The target was fructose-bisphosphatase from Opisthokonta.

Target sequence: MPETKFDEIAVGRGTDLVTLTRWVLAQQQYVPEATGDLTLLLTSIQFGCKFVASKVKQAGLVNLLGLTGTANVQGEDVKKLDLLANDIFRNALISSGKACVLVSEEDENAMVIQDHNQRGKYIVTFDPLDGSSNIDCGVSIGTIFGIFKVADHENPTEKDLLRNGRELIAAGYCMYGSYCEMILSVGNGVNGFTLDPAIGEFIMTHPDTTLL

Starting nanobody, numbered sequentially along the chain: QVQLVESGGGLVQAGDSLRLSCAASGRNFFLMAYGWFRQALGKEREFVAVISLINGYIYYTDSVKGRFTISRDNAKNTVYLQMNSLKPEDTAVYYCARGVVFFRKFFAEEGWYEYWGQGTQVTVSS

Predicted structure:
Amino acid sequence: MPETKFDEIAVGRGTDLVTLTRWVLAQQQYVPEATGDLTLLLTSIQFGCKFVASKVKQAGLVNLLGLTGTANVQGEDVKKLDLLANDIFRNALISSGKACVLVSEEDENAMVIQDHNQRGKYIVTFDPLDGSSNIDCGVSIGTIFGIFKVADHENPTEKDLLRNGRELIAAGYCMYGSYCEMILSVGNGVNGFTLDPAIGEFIMTHPDTTLL
Amino acid sequence: QVQLVESGGGLVQAGDSLRLSCAASGRNFFLMAYGWFRQALGKEREFVAVISLINGYIYYTDSVKGRFTISRDNAKNTVYLQMNSLKPEDTAVYYCARGVVFFRKFFAEEGWYEYWGQGTQVTVSS
Repeated sequence: MPETKFDEIAVGRGTDLVTLTRWVLAQQQYVPEATGDLTLLLTSIQFGCKFVASKVKQAGLVNLLGLTGTANVQGEDVKKLDLLANDIFRNALISSGKACVLVSEEDENAMVIQDHNQRGKYIVTFDPLDGSSNIDCGVSIGTIFGIFKVADHENPTEKDLLRNGRELIAAGYCMYGSYCEMILSVGNGVNGFTLDPAIGEFIMTHPDTTLL
Repeated sequence: QVQLVESGGGLVQAGDSLRLSCAASGRNFFLMAYGWFRQALGKEREFVAVISLINGYIYYTDSVKGRFTISRDNAKNTVYLQMNSLKPEDTAVYYCARGVVFFRKFFAEEGWYEYWGQGTQVTVSS
């Protein structure tokens, strides 16, 4: 991890670590109509990322990417992992109760959540295993997601993403390399978090970063 | 706030090369993408190429694939479009655009780009 001059990397000390969830909660304190729904949605996304990270590691893709040019990954195995990652994220997002429309890079059509008991106010877009088709080019592999709010979440459609009136609330990218790292923005700057596998939490390691 | 300034256009002959530059001011947000679009006289503006800042994904429209190369220089906050083997049908005003475009199925959609340059003319004579 590069040390930069952006405030000497203000990470929590000792037993007072800044987790992604704690940081999001702190940001929500300044939103007058915050209900905790974004925090709960991002908790489900963190679970999806941890689950996919474990499957990418079990498949040996982390090690293969680190040994560029020495691996021979079967195309069928990569496709199965794509489908598994897609299922992981759809299930996590549906069960969150915080989304109304899911848009996956792996699905032809958007999923409009019909059950009012499971339907929330956010549109979530995601590419559950981005970069898997370019593994032989040394491109990193990860999950990309976006969280949007629309004016009329009672009758949502996929077209709401292509119209004025959508509002980007948060977006992130979780990279599955030697470390599992997430970059997140909730609209004011970009922050980096590293998964500590021993405690199962994303810990802030790069506050207010502009680029990786 | 965000300003995009294209440069490098001009008049060239078929088979020549040009490099367009897009100098960006303002803060980069890692989920941003820079796109090149072009508009020939009397035609609709069309997608040419895009580079995503998050992971460096690059996409080209079919008619320029293999001839054009998009790249960026983070230190200069500049995006480039290297155009080789130019053809008369490449004649157009070229626009640099920036937006929150990380989803491959939408990167050719103008509605995902919030900021646009004023354009630079490229004319390729036969």

All structures and binding outcomes here came from computer models, and none was measured.

## Mutant 1

The binder received I54T, F103Y and F106P. Its Ile54 had rested on target Tyr173, its Phe103 on target Thr125, Phe126 and Asp127, and its Phe106 on target Leu162. The predicted interface was far worse than that of the starting design, which remained the incumbent. The mutant could not be placed reliably on the target, and no single mutation could be blamed.

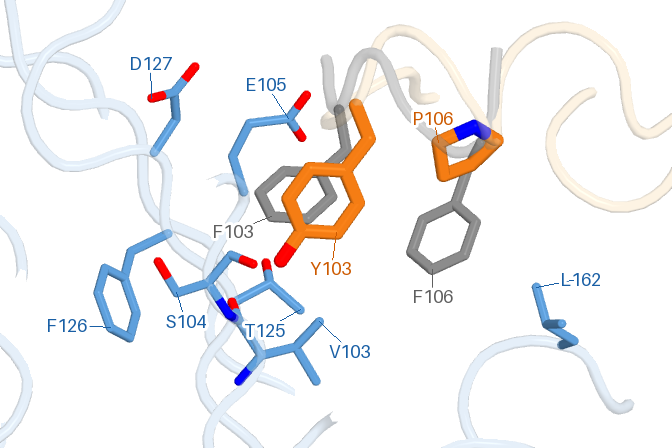
F103Y and F106P overlaid on the earlier pose near target Thr125, Phe126 and Leu162, with old side chains gray, new ones orange and target residues blue. Dashes in these pictures mark polar contacts in a single prediction; the text counts only contacts that most of the models share.

## Mutant 2

V100R and F106V changed two CDR3 residues that had touched target Leu168 and Leu162, respectively. For this variant, predicted affinity declined. No dependable pose emerged, though a charge beside one leucine and a smaller side chain beside the other could each have cost nonpolar contact.

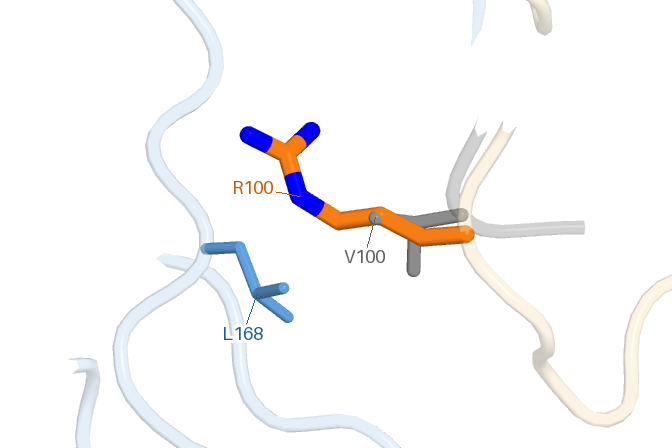
V100R overlaid on the earlier pose beside target Leu168.

## Mutant 3

Y57R replaced a CDR2 tyrosine that had lain against target Asp130 and Gly131, hydrogen bonding to the latter's backbone. With Y57R, the modelled association seemed to improve, and the mutant became the incumbent. The arginine formed a salt bridge with target Asp130, suggesting that a positive charge suited this acidic loop.

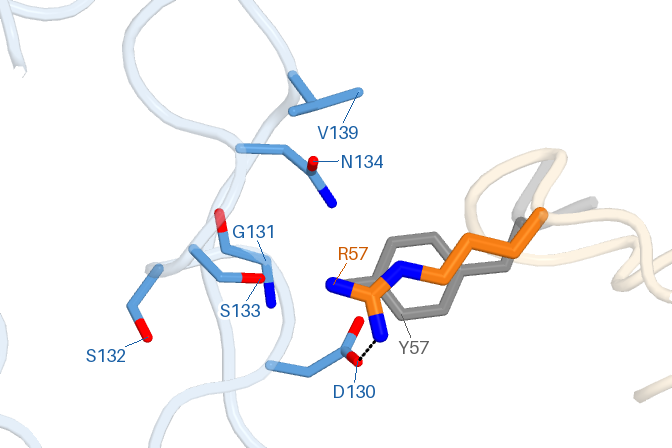
Y57R beside target Asp130 and Gly131.

## Mutant 4

R57K and G111L altered the arginine paired with target Asp130 and a CDR3 glycine whose backbone had hydrogen bonded to target Arg166. The computed interface fell far below the incumbent's. Without a trustworthy pose, contacts could not explain why. Leucine may have disfavored a loop shape open to glycine, but its effect was not isolated.

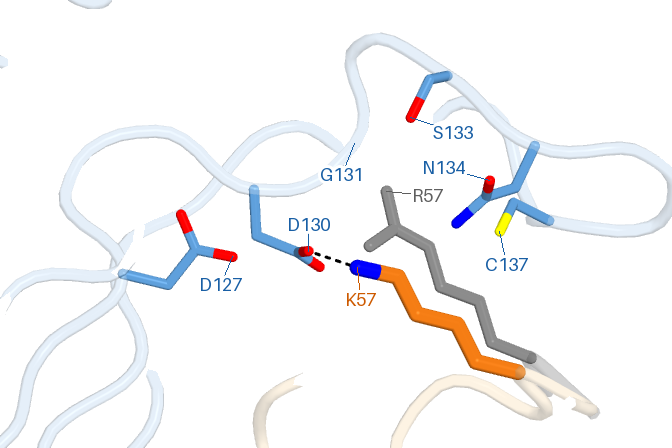
R57K near target Asp127, Asp130 and Asn134.

## Mutant 5

This mutant combined L31R, F103S and K105D. Binder Leu31 had lacked a steady partner, Phe103 had contacted target Glu105, Thr125 and Phe126, and Lys105 had hydrogen bonded to the target backbone at Ser104 and Asp107. Predicted affinity declined.

In a different pose, binder Arg31 reached target Tyr173, Glu181 and Ile183. Binder Ser103 only grazed target Glu105, and binder Asp105 sat near that same glutamate. Lost aromatic packing and charge repulsion probably outweighed the new contacts.

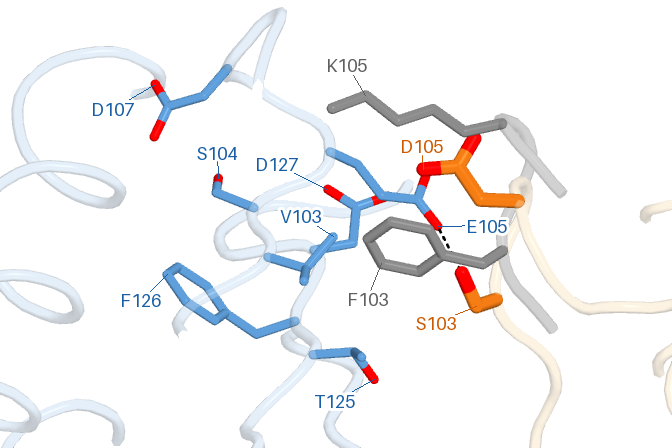
F103S and K105D near target Glu105, Asp107 and Phe126.

## Mutant 6

I54V and V101I were made together. Binder Ile54 had leaned on target Tyr173, while binder Val101 had scarcely reached target Ala171. The modelled association appeared to strengthen, and both mutations were kept.

The new valine retained the Tyr173 contact, and the isoleucine settled against target Ile144 and Phe145, although binder Gly111 lost its bond to target Arg166. Better filling of a hydrophobic strand surface was a plausible reason.

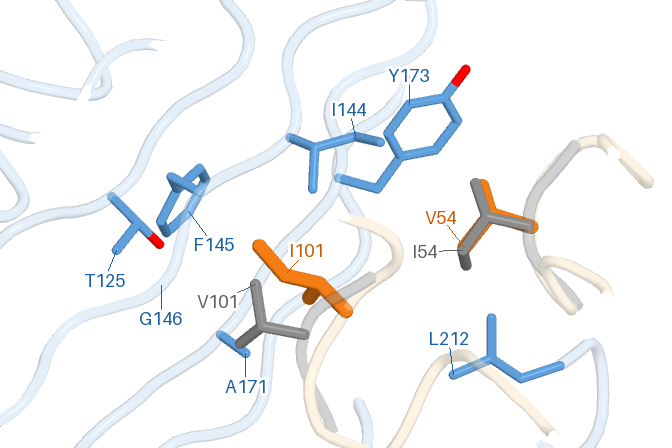
V101I and I54V with target Ile144, Phe145 and Tyr173.

## Mutant 7

G99A and E114D both lay in CDR3. The glycine had made no lasting target contact, and the glutamate had packed against target Arg166 and formed a salt bridge with it. The predicted interface was better than the incumbent's, so both were carried forward.

The aspartate kept the bridge, and the alanine found no partner. Elsewhere, binder Phe30, Ile101 and Arg104 gained contacts with target Tyr173, Ala171 and Glu105, respectively, while binder Phe29 left target Gly187. The benefit may have been indirect, through loop shape.

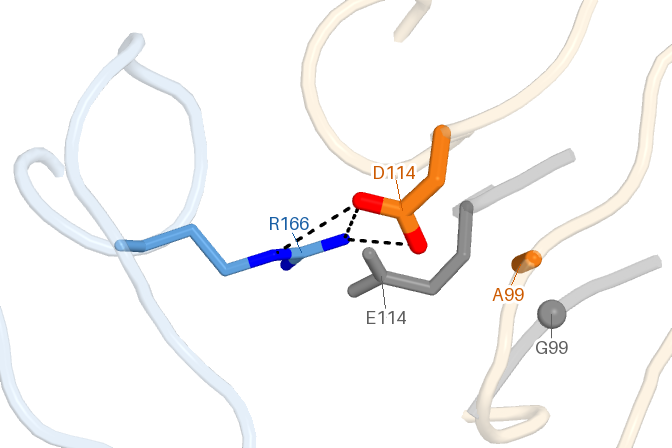
E114D and G99A with target Arg166.

## Mutant 8

F30I and R104K came next. Binder Phe30 had nestled among target Gly172, Tyr173, Ile183, Val190 and Leu211, and binder Arg104 had packed against and hydrogen bonded to target Glu105. Predicted affinity held roughly steady, and the incumbent stayed. The isoleucine merely brushed target Leu212, and the lysine kept a backbone hydrogen bond to Glu105. The thinner contacts did not explain this tolerance.

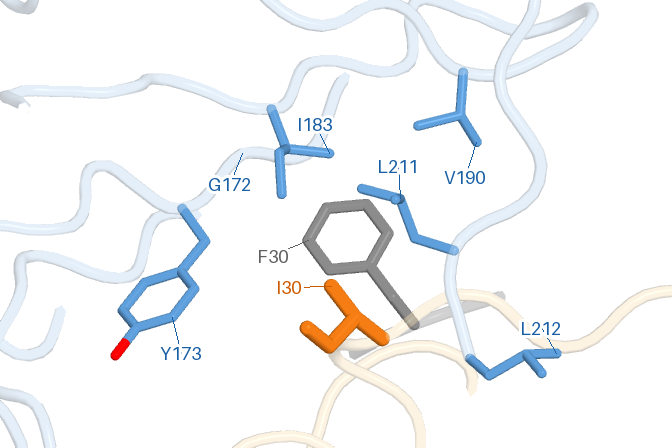
F30I among target Tyr173, Ile183, Leu211 and Leu212.

## Mutant 9

The mutations were N28P, F30I and V100G. Binder Asn28 had skimmed target Leu211, Phe30 had occupied the patch around target Tyr173, Ile183 and Val190, and Val100 had touched target Leu168. The computed association seemed to improve, making this the incumbent.

The proline met target Leu212 and the isoleucine met Leu211 and Leu212, while the glycine nearly lost Leu168. Binder Phe29 gained target Ile183, and binder Ile101 traded target Ala171 for Ile144. Since F30I had brought no gain alongside R104K, the improvement may have depended on the loops repacking together.

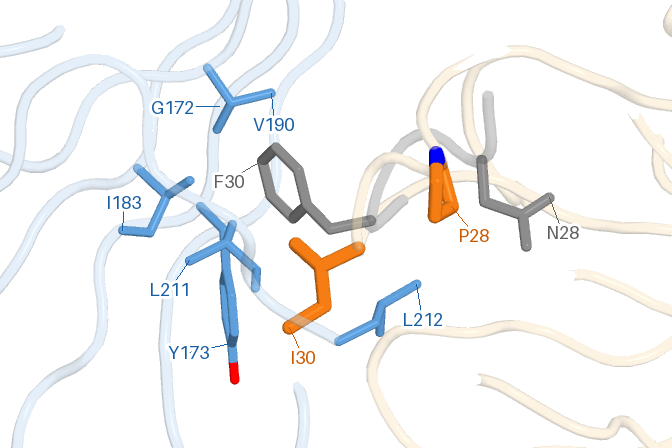
F30I and N28P near target Ile183, Leu211 and Leu212.

## Mutant 10

N55Y, F106V and D114E were combined. Binder Asn55 had hydrogen bonded to target Asp130, Phe106 had sat among target Val103, Glu158, Leu161 and Leu162, and Asp114 had paired with target Arg166. The modelled interface was much poorer than the incumbent's.

The tyrosine made hydrogen bonds to target Ser140, Ile141 and Tyr173, and the glutamate preserved the salt bridge, but the valine reached only Leu162. Packing on target Ile144, Phe148 and Ile183 also thinned. Losing the phenylalanine was a likely contributor, though not separable here.

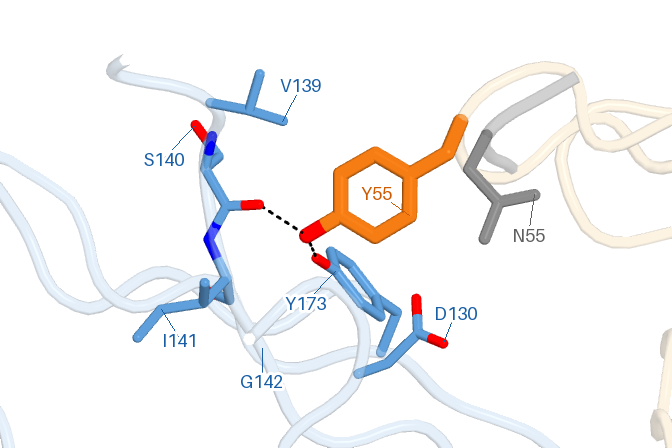
N55Y beside target Asp130, Ser140, Ile141 and Tyr173.

## Mutant 11

E109R reversed the charge of a CDR3 residue lying against target Leu162. Expected affinity was about unchanged, and the mutation was not kept. Arginine touched the same leucine, so this contact probably relied on side-chain carbons more than charge.

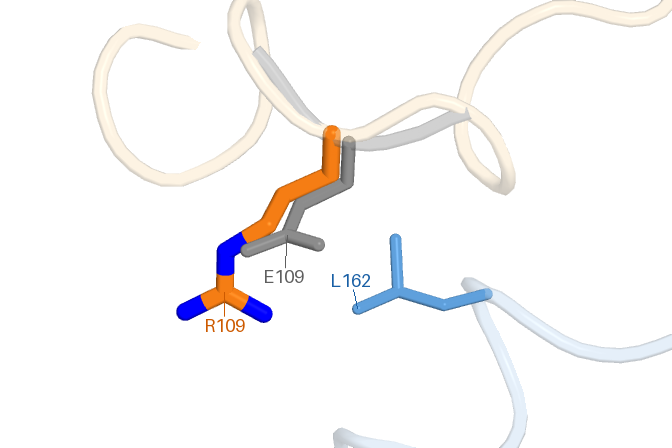
E109R beside target Leu162.

## Mutant 12

F106S and D114Y replaced the ring lodged by target Val103, Glu158, Leu161 and Leu162 and the aspartate paired with target Arg166. The predicted association deteriorated sharply. The pose shifted, the serine held no steady contact, and the tyrosine lay against target Phe148 with the salt bridge gone. Either loss could have contributed.

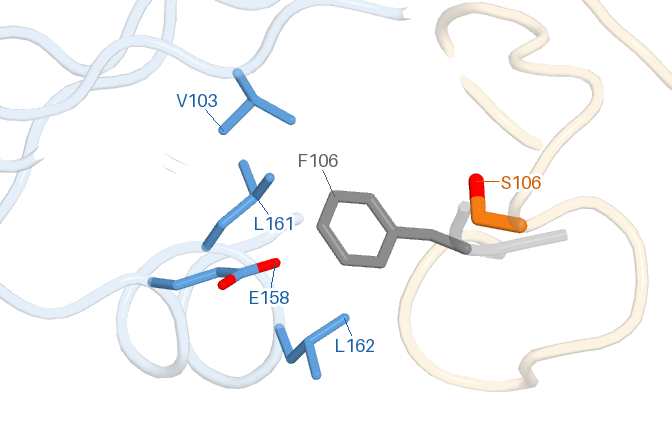
F106S with target Val103, Glu158, Leu161 and Leu162.

## Mutant 13

F106I alone changed the binder residue seated between target Val103 and the helical Glu158, Leu161 and Leu162. The computed interface was far worse than the incumbent's. Isoleucine made no stable contact, and CDR1 rearranged its packing, with binder Leu31 leaving target Ile144 and Tyr173. Hydrophobicity was apparently insufficient without the reach and flat shape of the ring.

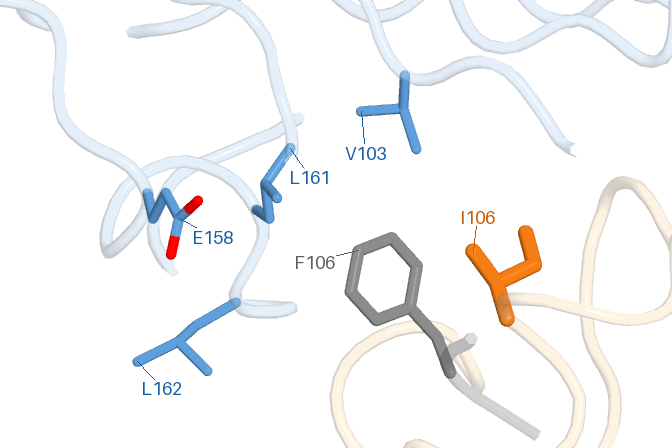
F106I with target Val103, Glu158, Leu161 and Leu162.

## Mutant 14

S52A removed a hydroxyl from a CDR2 residue with no consistent target partner. Predicted affinity stayed about level, and the incumbent was retained. Alanine was equally unengaged, which probably explained the indifference.

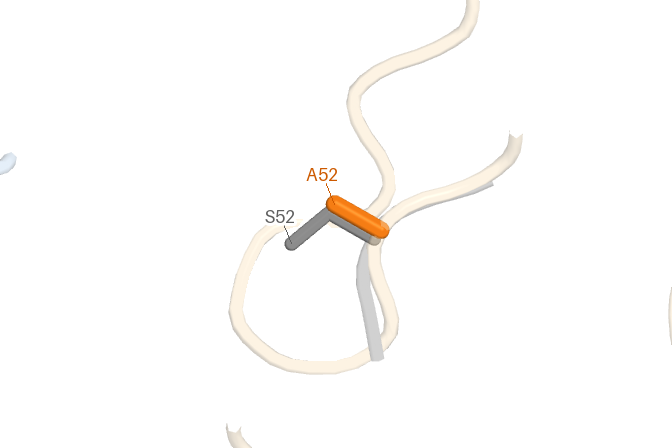
S52A, with no target residue close enough to draw.

## Mutant 15

R104K replaced a binder arginine that had engaged target Glu105 through packing, a salt bridge and a backbone hydrogen bond. The modelled association seemed to hold, and the incumbent stayed. Only the backbone bond survived, suggesting that the side-chain contacts had added little.

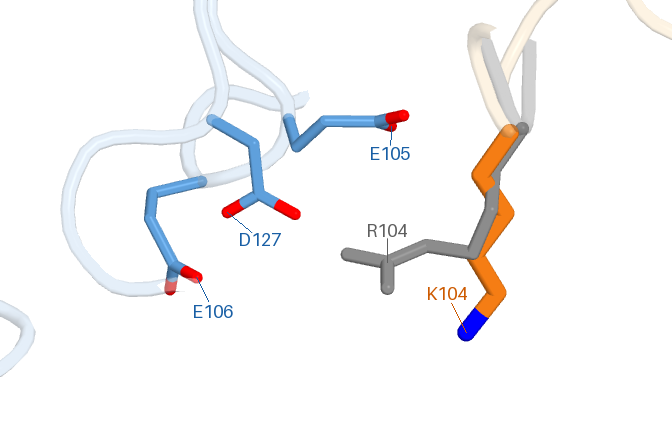
R104K near target Glu105, Glu106 and Asp127.

## Mutant 16

This mutant carried P28V, F29L and R57K. Binder Pro28 had touched target Leu212, Phe29 had covered target Ala171, Ile183, Ser185 and Val190, and Arg57 had paired with target Asp130. The predicted interface roughly equalled the incumbent's, and none of the mutations was adopted.

The valine grazed target Leu211, the leucine retained only Val190, and the lysine kept the salt bridge. Either positive residue seemed to serve at position 57, but the contacts did not show why the reduced packing was tolerated.

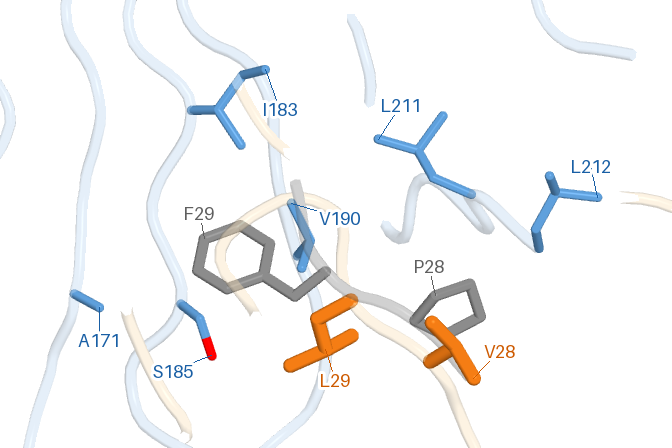
F29L and P28V near target Ile183, Val190, Leu211 and Leu212.

## Mutant 17

F106S by itself removed the binder ring that had contacted target Val103, Glu158, Leu161 and Leu162. Predicted affinity declined steeply. Serine found no lasting partner and the pose moved, separating binder Arg27 from target Asp208 and binder Phe29 from target Ala171 and Ile183. The ring probably helped position the whole nanobody.

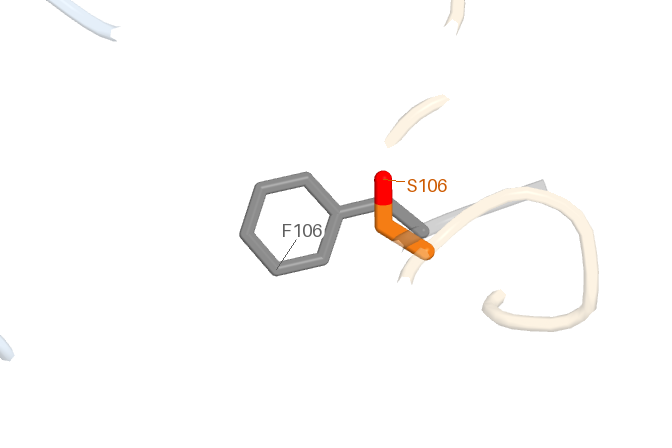
F106S with the old binder overlaid on the new pose and no target residue near enough to draw.

## Overall best design

Mutant 9 was the best design, with predicted binding far better than the start. It carried N28P, F30I, I54V, Y57R, G99A, V100G, V101I and E114D.

Final sequence: QVQLVESGGGLVQAGDSLRLSCAASGRPFILMAYGWFRQALGKEREFVAVISLVNGRIYYTDSVKGRFTISRDNAKNTVYLQMNSLKPEDTAVYYCARAGIFFRKFFAEEGWYDYWGQGTQVTVSS

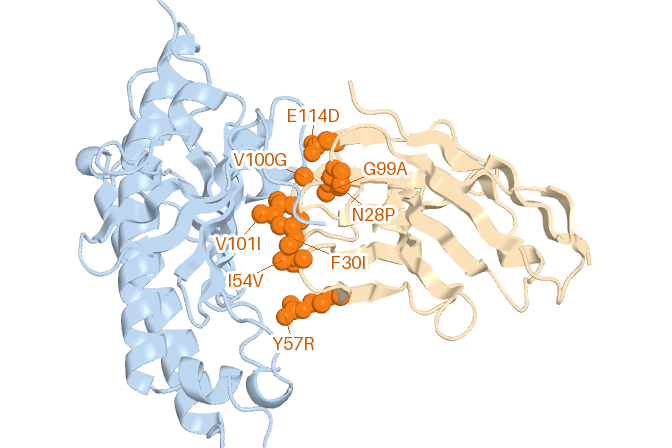
The final complex, with the target pale blue, the binder pale orange and side chains that differ from the start as orange spheres.

## What the predictions favored

The clearest preference was for binder Phe106 against target Val103, Glu158, Leu161 and Leu162. Isoleucine or serine alone was very costly, and every combination that replaced the ring also fared worse.

Around it, the predictions favored broad nonpolar coverage. Binder Phe29, Leu31, Val54 and Ile101 covered the target strands bearing Ile144, Tyr173 and Ile183, while binder Pro28 and Ile30 met target Leu211 and Leu212. Binder Phe103 lay on target Thr125 and Phe126, and binder Trp112 on target Phe148, Leu161 and Leu162. None of these positions was tested alone.

Among polar contacts, the best-supported choice was a positive residue at binder position 57, facing target Asp130. The best model also paired binder Asn55 with that aspartate, binder Asp114 with target Arg166, binder Arg27 with target Asp208, and binder Lys105 with the backbone around target Asp107. S52A, R104K and E109R made little difference.

Beyond keeping Phe106, the predictions argued more tentatively against an acidic residue near target Glu105 or a bulky replacement for binder Gly111, both seen only alongside other mutations.